# Designing a minibinder for a Yanofskybacteria phosphatase domain protein

The target is a phosphotyrosine protein phosphatase I domain-containing protein from Candidatus Yanofskybacteria.

Target sequence: MSKLKLLFVCTANINRSRTAEDLLKGSDRYEVQSAGIKKHDQGKQVVTQELVDWADIIFVMDEDHDRHASILQERFGAGKEKVCILCVPDIYAKGDKVLAELLRSRLTAHGIIFR

Starting binder sequence: HSKEVKKLARKAMREAEKFYKKYKKNKRGRKIFNHFYGHFKELKNKKDATVEQVEKALINFLEIVATFIKVMSQ

Co-folded model of the target and the binder:
Amino acid sequence: MSKLKLLFVCTANINRSRTAEDLLKGSDRYEVQSAGIKKHDQGKQVVTQELVDWADIIFVMDEDHDRHASILQERFGAGKEKVCILCVPDIYAKGDKVLAELLRSRLTAHGIIFR
Amino acid sequence: HSKEVKKLARKAMREAEKFYKKYKKNKRGRKIFNHFYGHFKELKNKKDATVEQVEKALINFLEIVATFIKVMSQ
């Protein structure tokens, strides 16, 4: 009965990935963390091999502009079996109500349960 | 085919413009427009862009617009 481990990844770990983590923090179904591809003063942490190995599923925000999935594959060997792309552009502040609703919808479509 | 890509990207740009006319006074609306209009224009002008790339971007735009409208109505 171990919880699934979810890692949310965006570029800086300020807005998109932090909002996704906050939506599921305290869940009895999932352990959640977030990280950025790049180090930023306002980001919580950067992606490491340890975080990639810890995750059962990695949700990345964007491939088309941010190349999140490509970077995870190239730098950490995280492949398609582990990485899901949410297609969320970098146009939202942390906790934005529209961002939160978009994330809920996209995560639900990938089988994530919100209670 | 580049001709098909340009046609679909122009259609996508017109959809974004229709959205902008309705929501240009809303900050989130302007950000959605700026992001997607720019992206469709970039795809229209890119030699190796595919119809699939434009279609995926257009679907994403429409879904993000739908989410925005849903939230606005709450």

All structures and outcomes here are computed predictions, and real binding may differ.

## 1. What does reversing the charge at position 31 do?

K31E changes a lysine in the binder's second helix that packs against target I91. The substitution is predicted to be deleterious. Glutamate only grazes I91, and binder R28 loses contact with target V98. Lysine's longer hydrocarbon stretch probably suits the greasy isoleucine better.

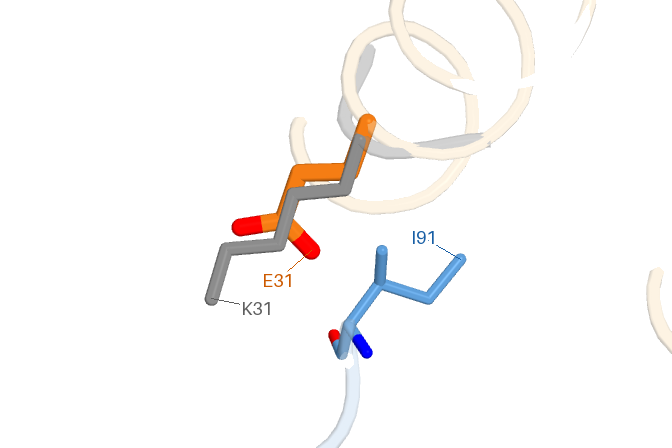
K31E beside target I91, with the old side chain gray, the new one orange and target residues blue. Only one of the repeated predictions is pictured each time, with dashes for its possible hydrogen bonds; only those that persist from model to model count as bonds in the text.

## 2. How do isoleucine at 60 and methionine at 64 fare?

N60I/I64M alters the binder's third helix, where N60 hydrogen-bonds to target R106 and the backbone of C87, and I64 rests on target P89 and L102. The modelled interaction gets much weaker, with no reliable pose. Lost hydrogen bonds or disturbed packing could each be responsible.

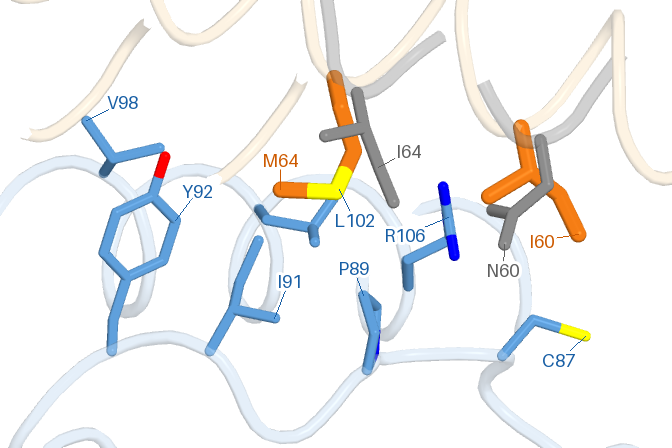
N60I/I64M with target C87, P89, I91, Y92, V98, L102 and R106.

## 3. What happens with valine at 63?

E63V replaces a third-helix glutamate that forms a salt bridge with target R106. This is predicted to be strongly deleterious, and the binder's placement becomes uncertain. Valine cannot pair with arginine, which suggests that the salt bridge anchors the interface.

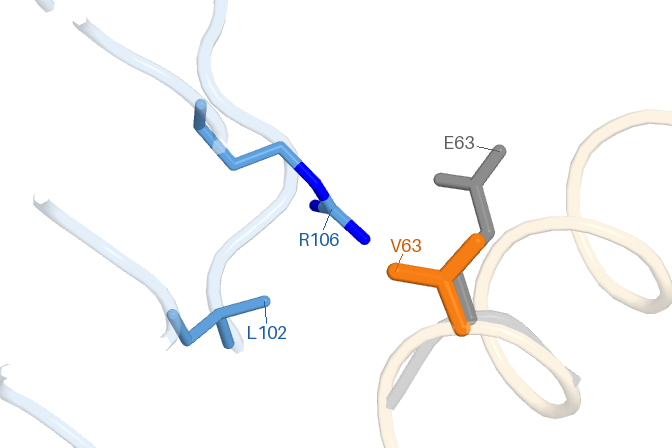
E63V with target L102 and R106.

## 4. What does lysine bring to position 66?

A66K lengthens a third-helix residue that has no steady contact with the target. The modelled interaction gets weaker. Lysine finds no lasting partner either, so the contacts leave this result unexplained.

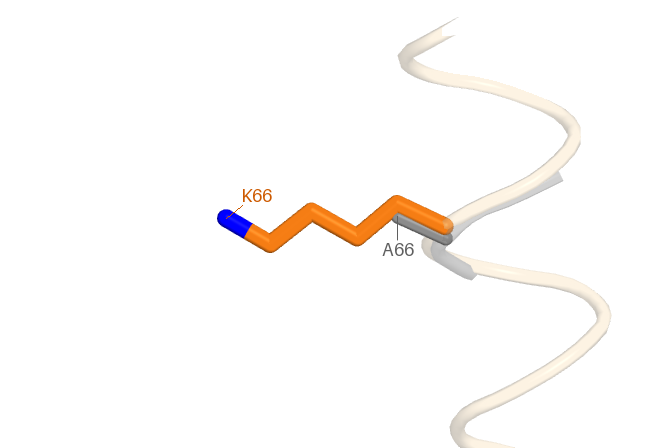
A66K, with no target residue close enough to draw.

## 5. How does arginine compare with lysine at 31?

K31R keeps the positive charge on the binder residue lying against target I91. The prediction is strongly deleterious, with no dependable pose. Since glutamate also does worse, lysine's slim, flexible shape may matter more than its charge.

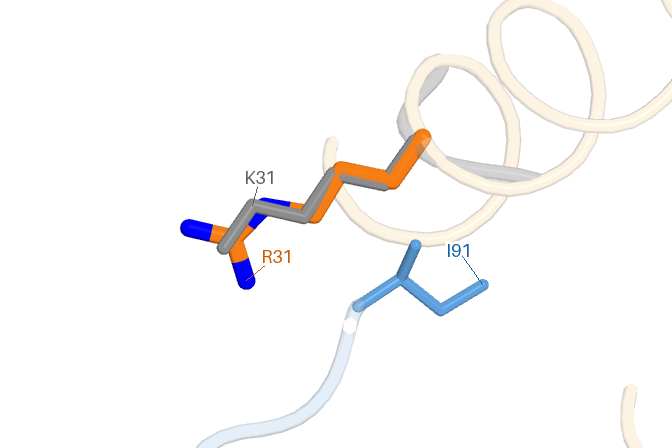
K31R beside target I91.

## 6. What follows from lysine at 63 and isoleucine at 71?

E63K/V71I changes the binder's salt-bridge partner for target R106, along with a third-helix valine that touches target V98 and E101. The modelled interaction weakens sharply, and no convincing pose emerges. Repulsion between lysine and R106 is plausible, but this candidate cannot separate the two substitutions.

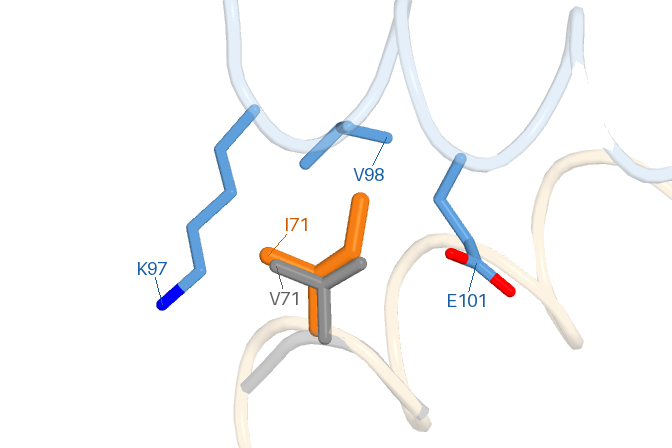
V71I laid onto the earlier design's pose, with target K97, V98 and E101.

## 7. How does glutamate fare at 71?

V71E puts an acid where the binder's valine meets target V98 and E101. It is predicted to be highly deleterious, leaving the pose unresolved. A negative charge probably sits poorly between a hydrophobic side chain and another acid.

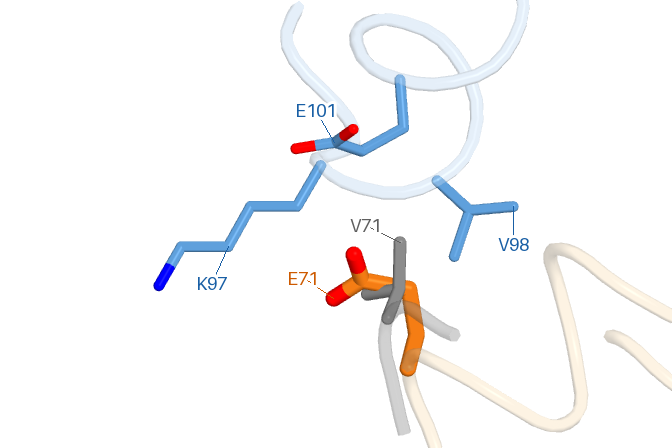
V71E with target K97, V98 and E101.

## 8. What does an aromatic ring do at 60?

N60Y replaces the binder asparagine that hydrogen-bonds to target C87 and R106. The modelled interaction becomes far weaker, without a trustworthy pose. Neither tyrosine nor the earlier isoleucine can reproduce the compact amide, which appears well matched to this polar spot.

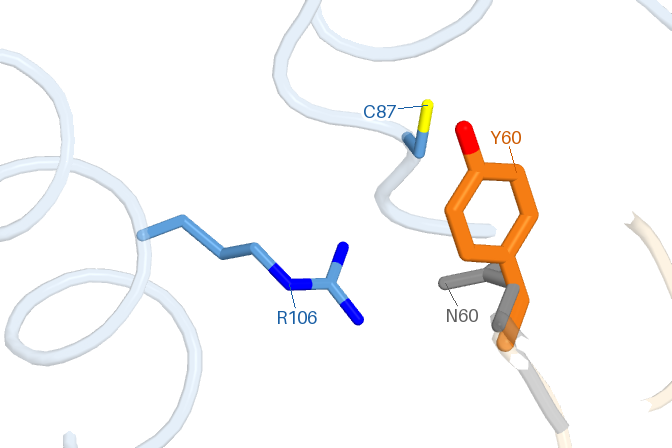
N60Y with target C87 and R106.

## 9. How does valine compare with threonine at 67?

T67V swaps a hydroxyl for a methyl on a third-helix residue packed against target E101 and L102. The substitution is predicted to be beneficial, and this candidate becomes the running best. Valine keeps those contacts, although binder H39 loses its hydrogen bond to target H65. A nonpolar group of similar shape likely suits the leucine better.

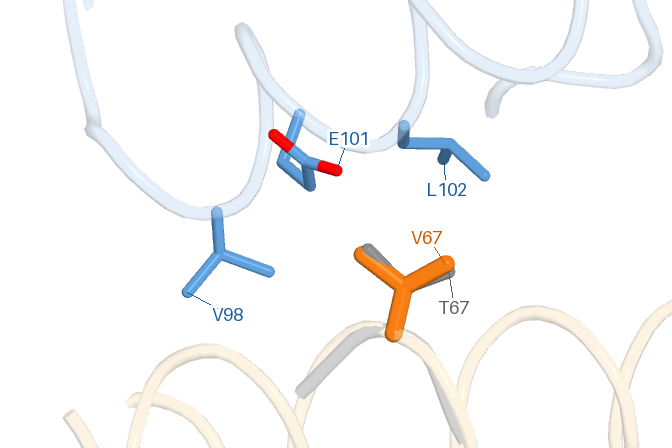
T67V with target V98, E101 and L102.

## 10. And how does threonine compare with valine at 71?

V71T adds a hydroxyl where the binder touches target V98 and E101. The modelled interaction gets much weaker. Threonine contacts target K97 and V98 but leaves E101, and binder K70 loses its salt bridge to E101. Together with the glutamate result, this suggests the site disfavors polarity.

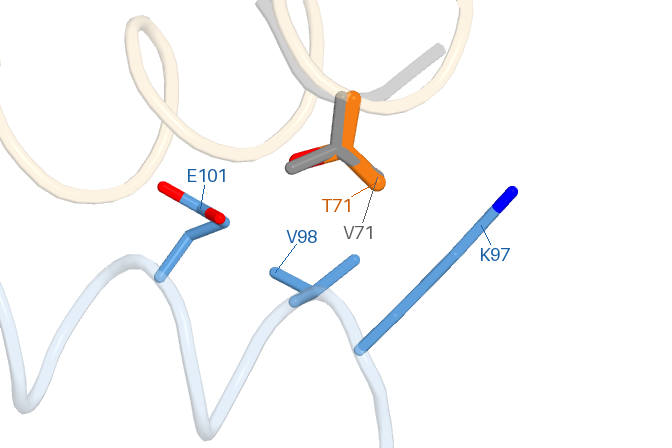
V71T with target K97, V98 and E101.

## 11. What does histidine do at 33?

F33H changes a second-helix phenylalanine with no steady target contact. The modelled interaction gets stronger, so F33H joins T67V in the running best. Histidine makes no stable contact either, and any effect is presumably indirect.

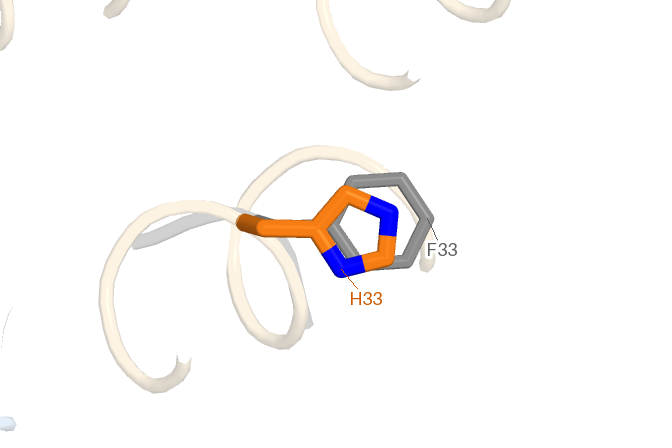
F33H, with no target residue near enough to show.

## 12. What does isoleucine at 71 do by itself?

V71I adds a carbon to the binder valine on target V98 and E101. The predicted effect is deleterious. Isoleucine touches target K97, V98 and E101, but binder F68 loses contact with V98. The extra bulk may push its neighbor away, so size seems to matter here as well as polarity.

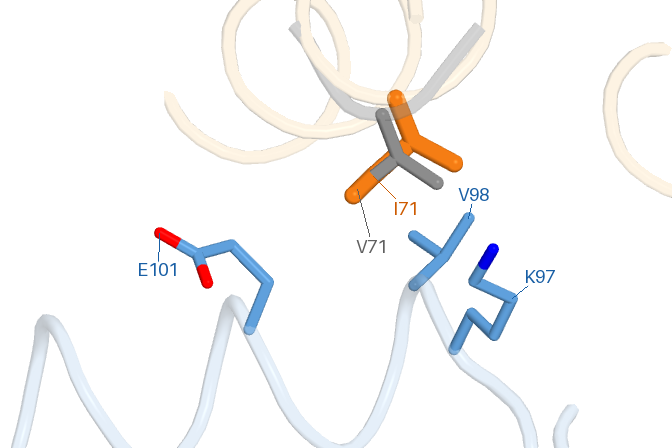
V71I with target K97, V98 and E101.

## 13. How does arginine compare with lysine at 56?

K56R changes a third-helix lysine that has no steady target contact at this stage. It is predicted to be neutral, and the running best keeps lysine. Arginine only brushes target D64, probably too lightly to matter.

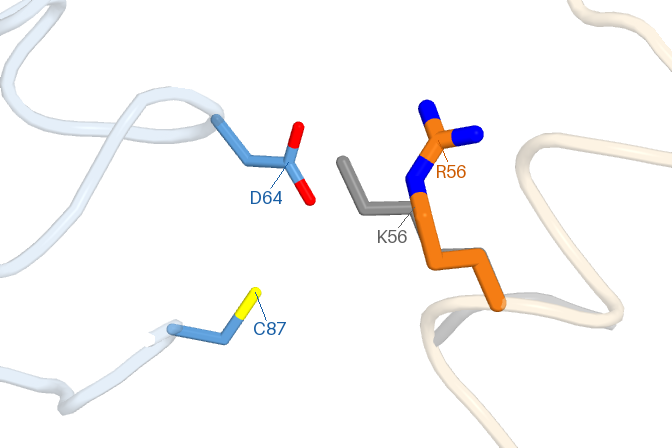
K56R with target D64 and C87.

## 14. What happens with alanine at the N-terminus?

H1A trims the binder's first residue, which sits in a loop without lasting target contact. The change is predicted to be beneficial and is carried forward. Alanine has no steady partner either, so the contacts offer no explanation.

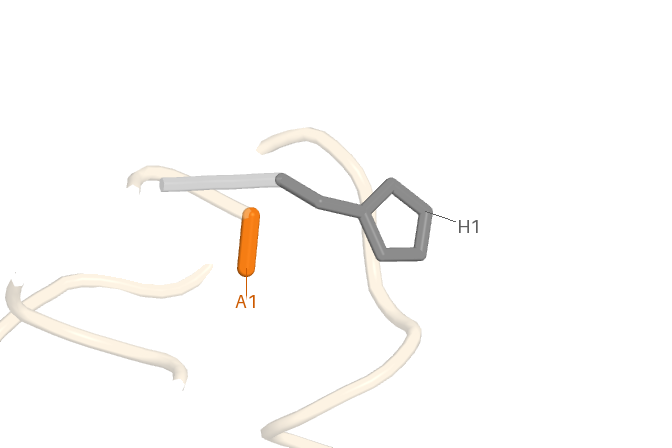
H1A, with no target residue within drawing range.

## 15. What do leucine at 28 and lysine at 42 do together?

R28L/E42K alters the binder's second helix. R28 forms a salt bridge with target D96 and packs against V98, while E42 grazes target H65. The modelled interaction gets stronger, and both substitutions enter the running best.

L28 gives up the salt bridge and nestles against target I91, Y92 and V98, while K42 has no steady contact. Hydrophobic packing may outweigh the lost ion pair, but neither substitution is tested alone.

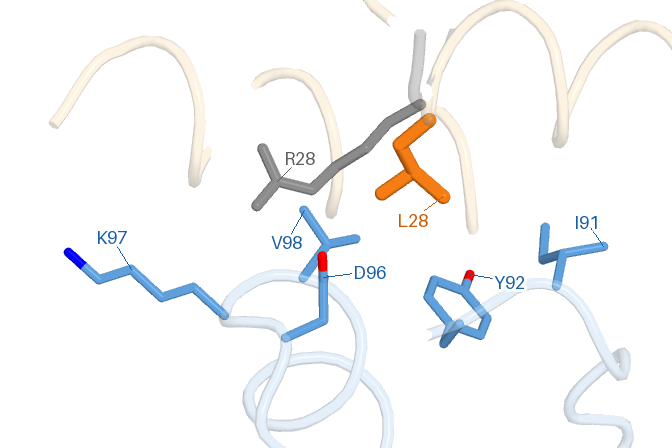
R28L with target I91, Y92, D96, K97 and V98.

## 16. How do phenylalanine at 63 and aspartate at 71 fare?

E63F/V71D replaces the binder glutamate paired with target R106 and the valine now touching target K97, V98 and E101. The pair is predicted to be strongly deleterious, so the running best stands.

F63 lies against target L102, S105 and R106 without a salt bridge. D71 keeps only target V98, which binder F68 no longer touches. Both changes resemble earlier losses, and either could contribute.

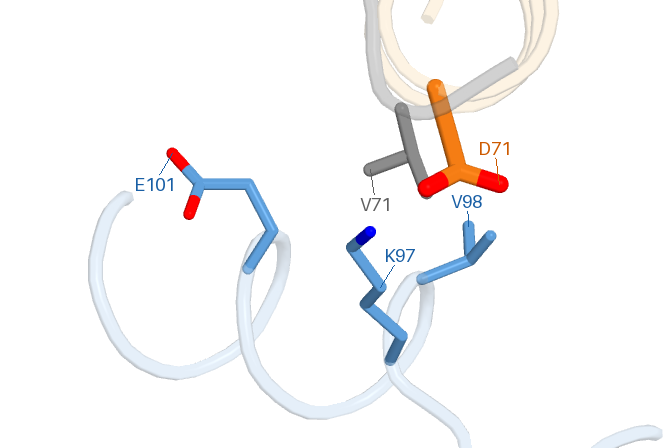
V71D with target K97, V98 and E101.

## What does this target want from a binder?

The best design carries H1A/R28L/F33H/E42K/T67V. Its modelled interaction is far stronger than the starting design's, and its interface is confidently predicted.

Final binder sequence: ASKEVKKLARKAMREAEKFYKKYKKNKLGRKIHNHFYGHFKKLKNKKDATVEQVEKALINFLEIVAVFIKVMSQ

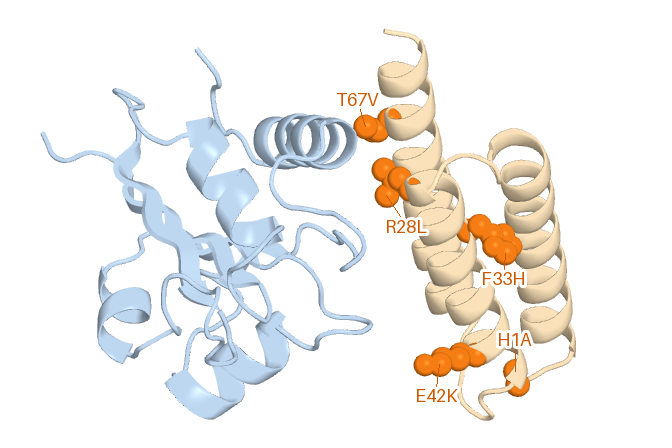
The final complex, with the target pale blue, the binder pale orange and side chains that differ from the start as orange spheres.

The predictions favor keeping the polar anchors on the binder's third helix: a compact amide at 60 for target R106 and the C87 backbone, and an acid at 63 for R106. In the final model, binder K70 also pairs with target E101, and binder K56 now pairs with target D64.

Against the target's helix, they favor closely fitting nonpolar side chains. Binder V67 meets target E101 and L102, and binder V71 meets target K97, V98 and E101. Alongside them, binder I64 covers target P89 and L102, and binder F68 covers target V98.

The binder's second helix lies along the target's loops, with L28, K31, I32 and H35 around target I91, F36 on target P89 and H39 on target H65. Lysine is preferred at 31, while leucine at 28 is supported only in combination with K42.

The predictions argue against removing the amide at 60 or the acid at 63, placing anything polar or larger than valine at 71, and using glutamate or arginine at 31 or lysine at 66. Alanine at 1 and histidine at 33 are favored, though their contacts do not reveal why.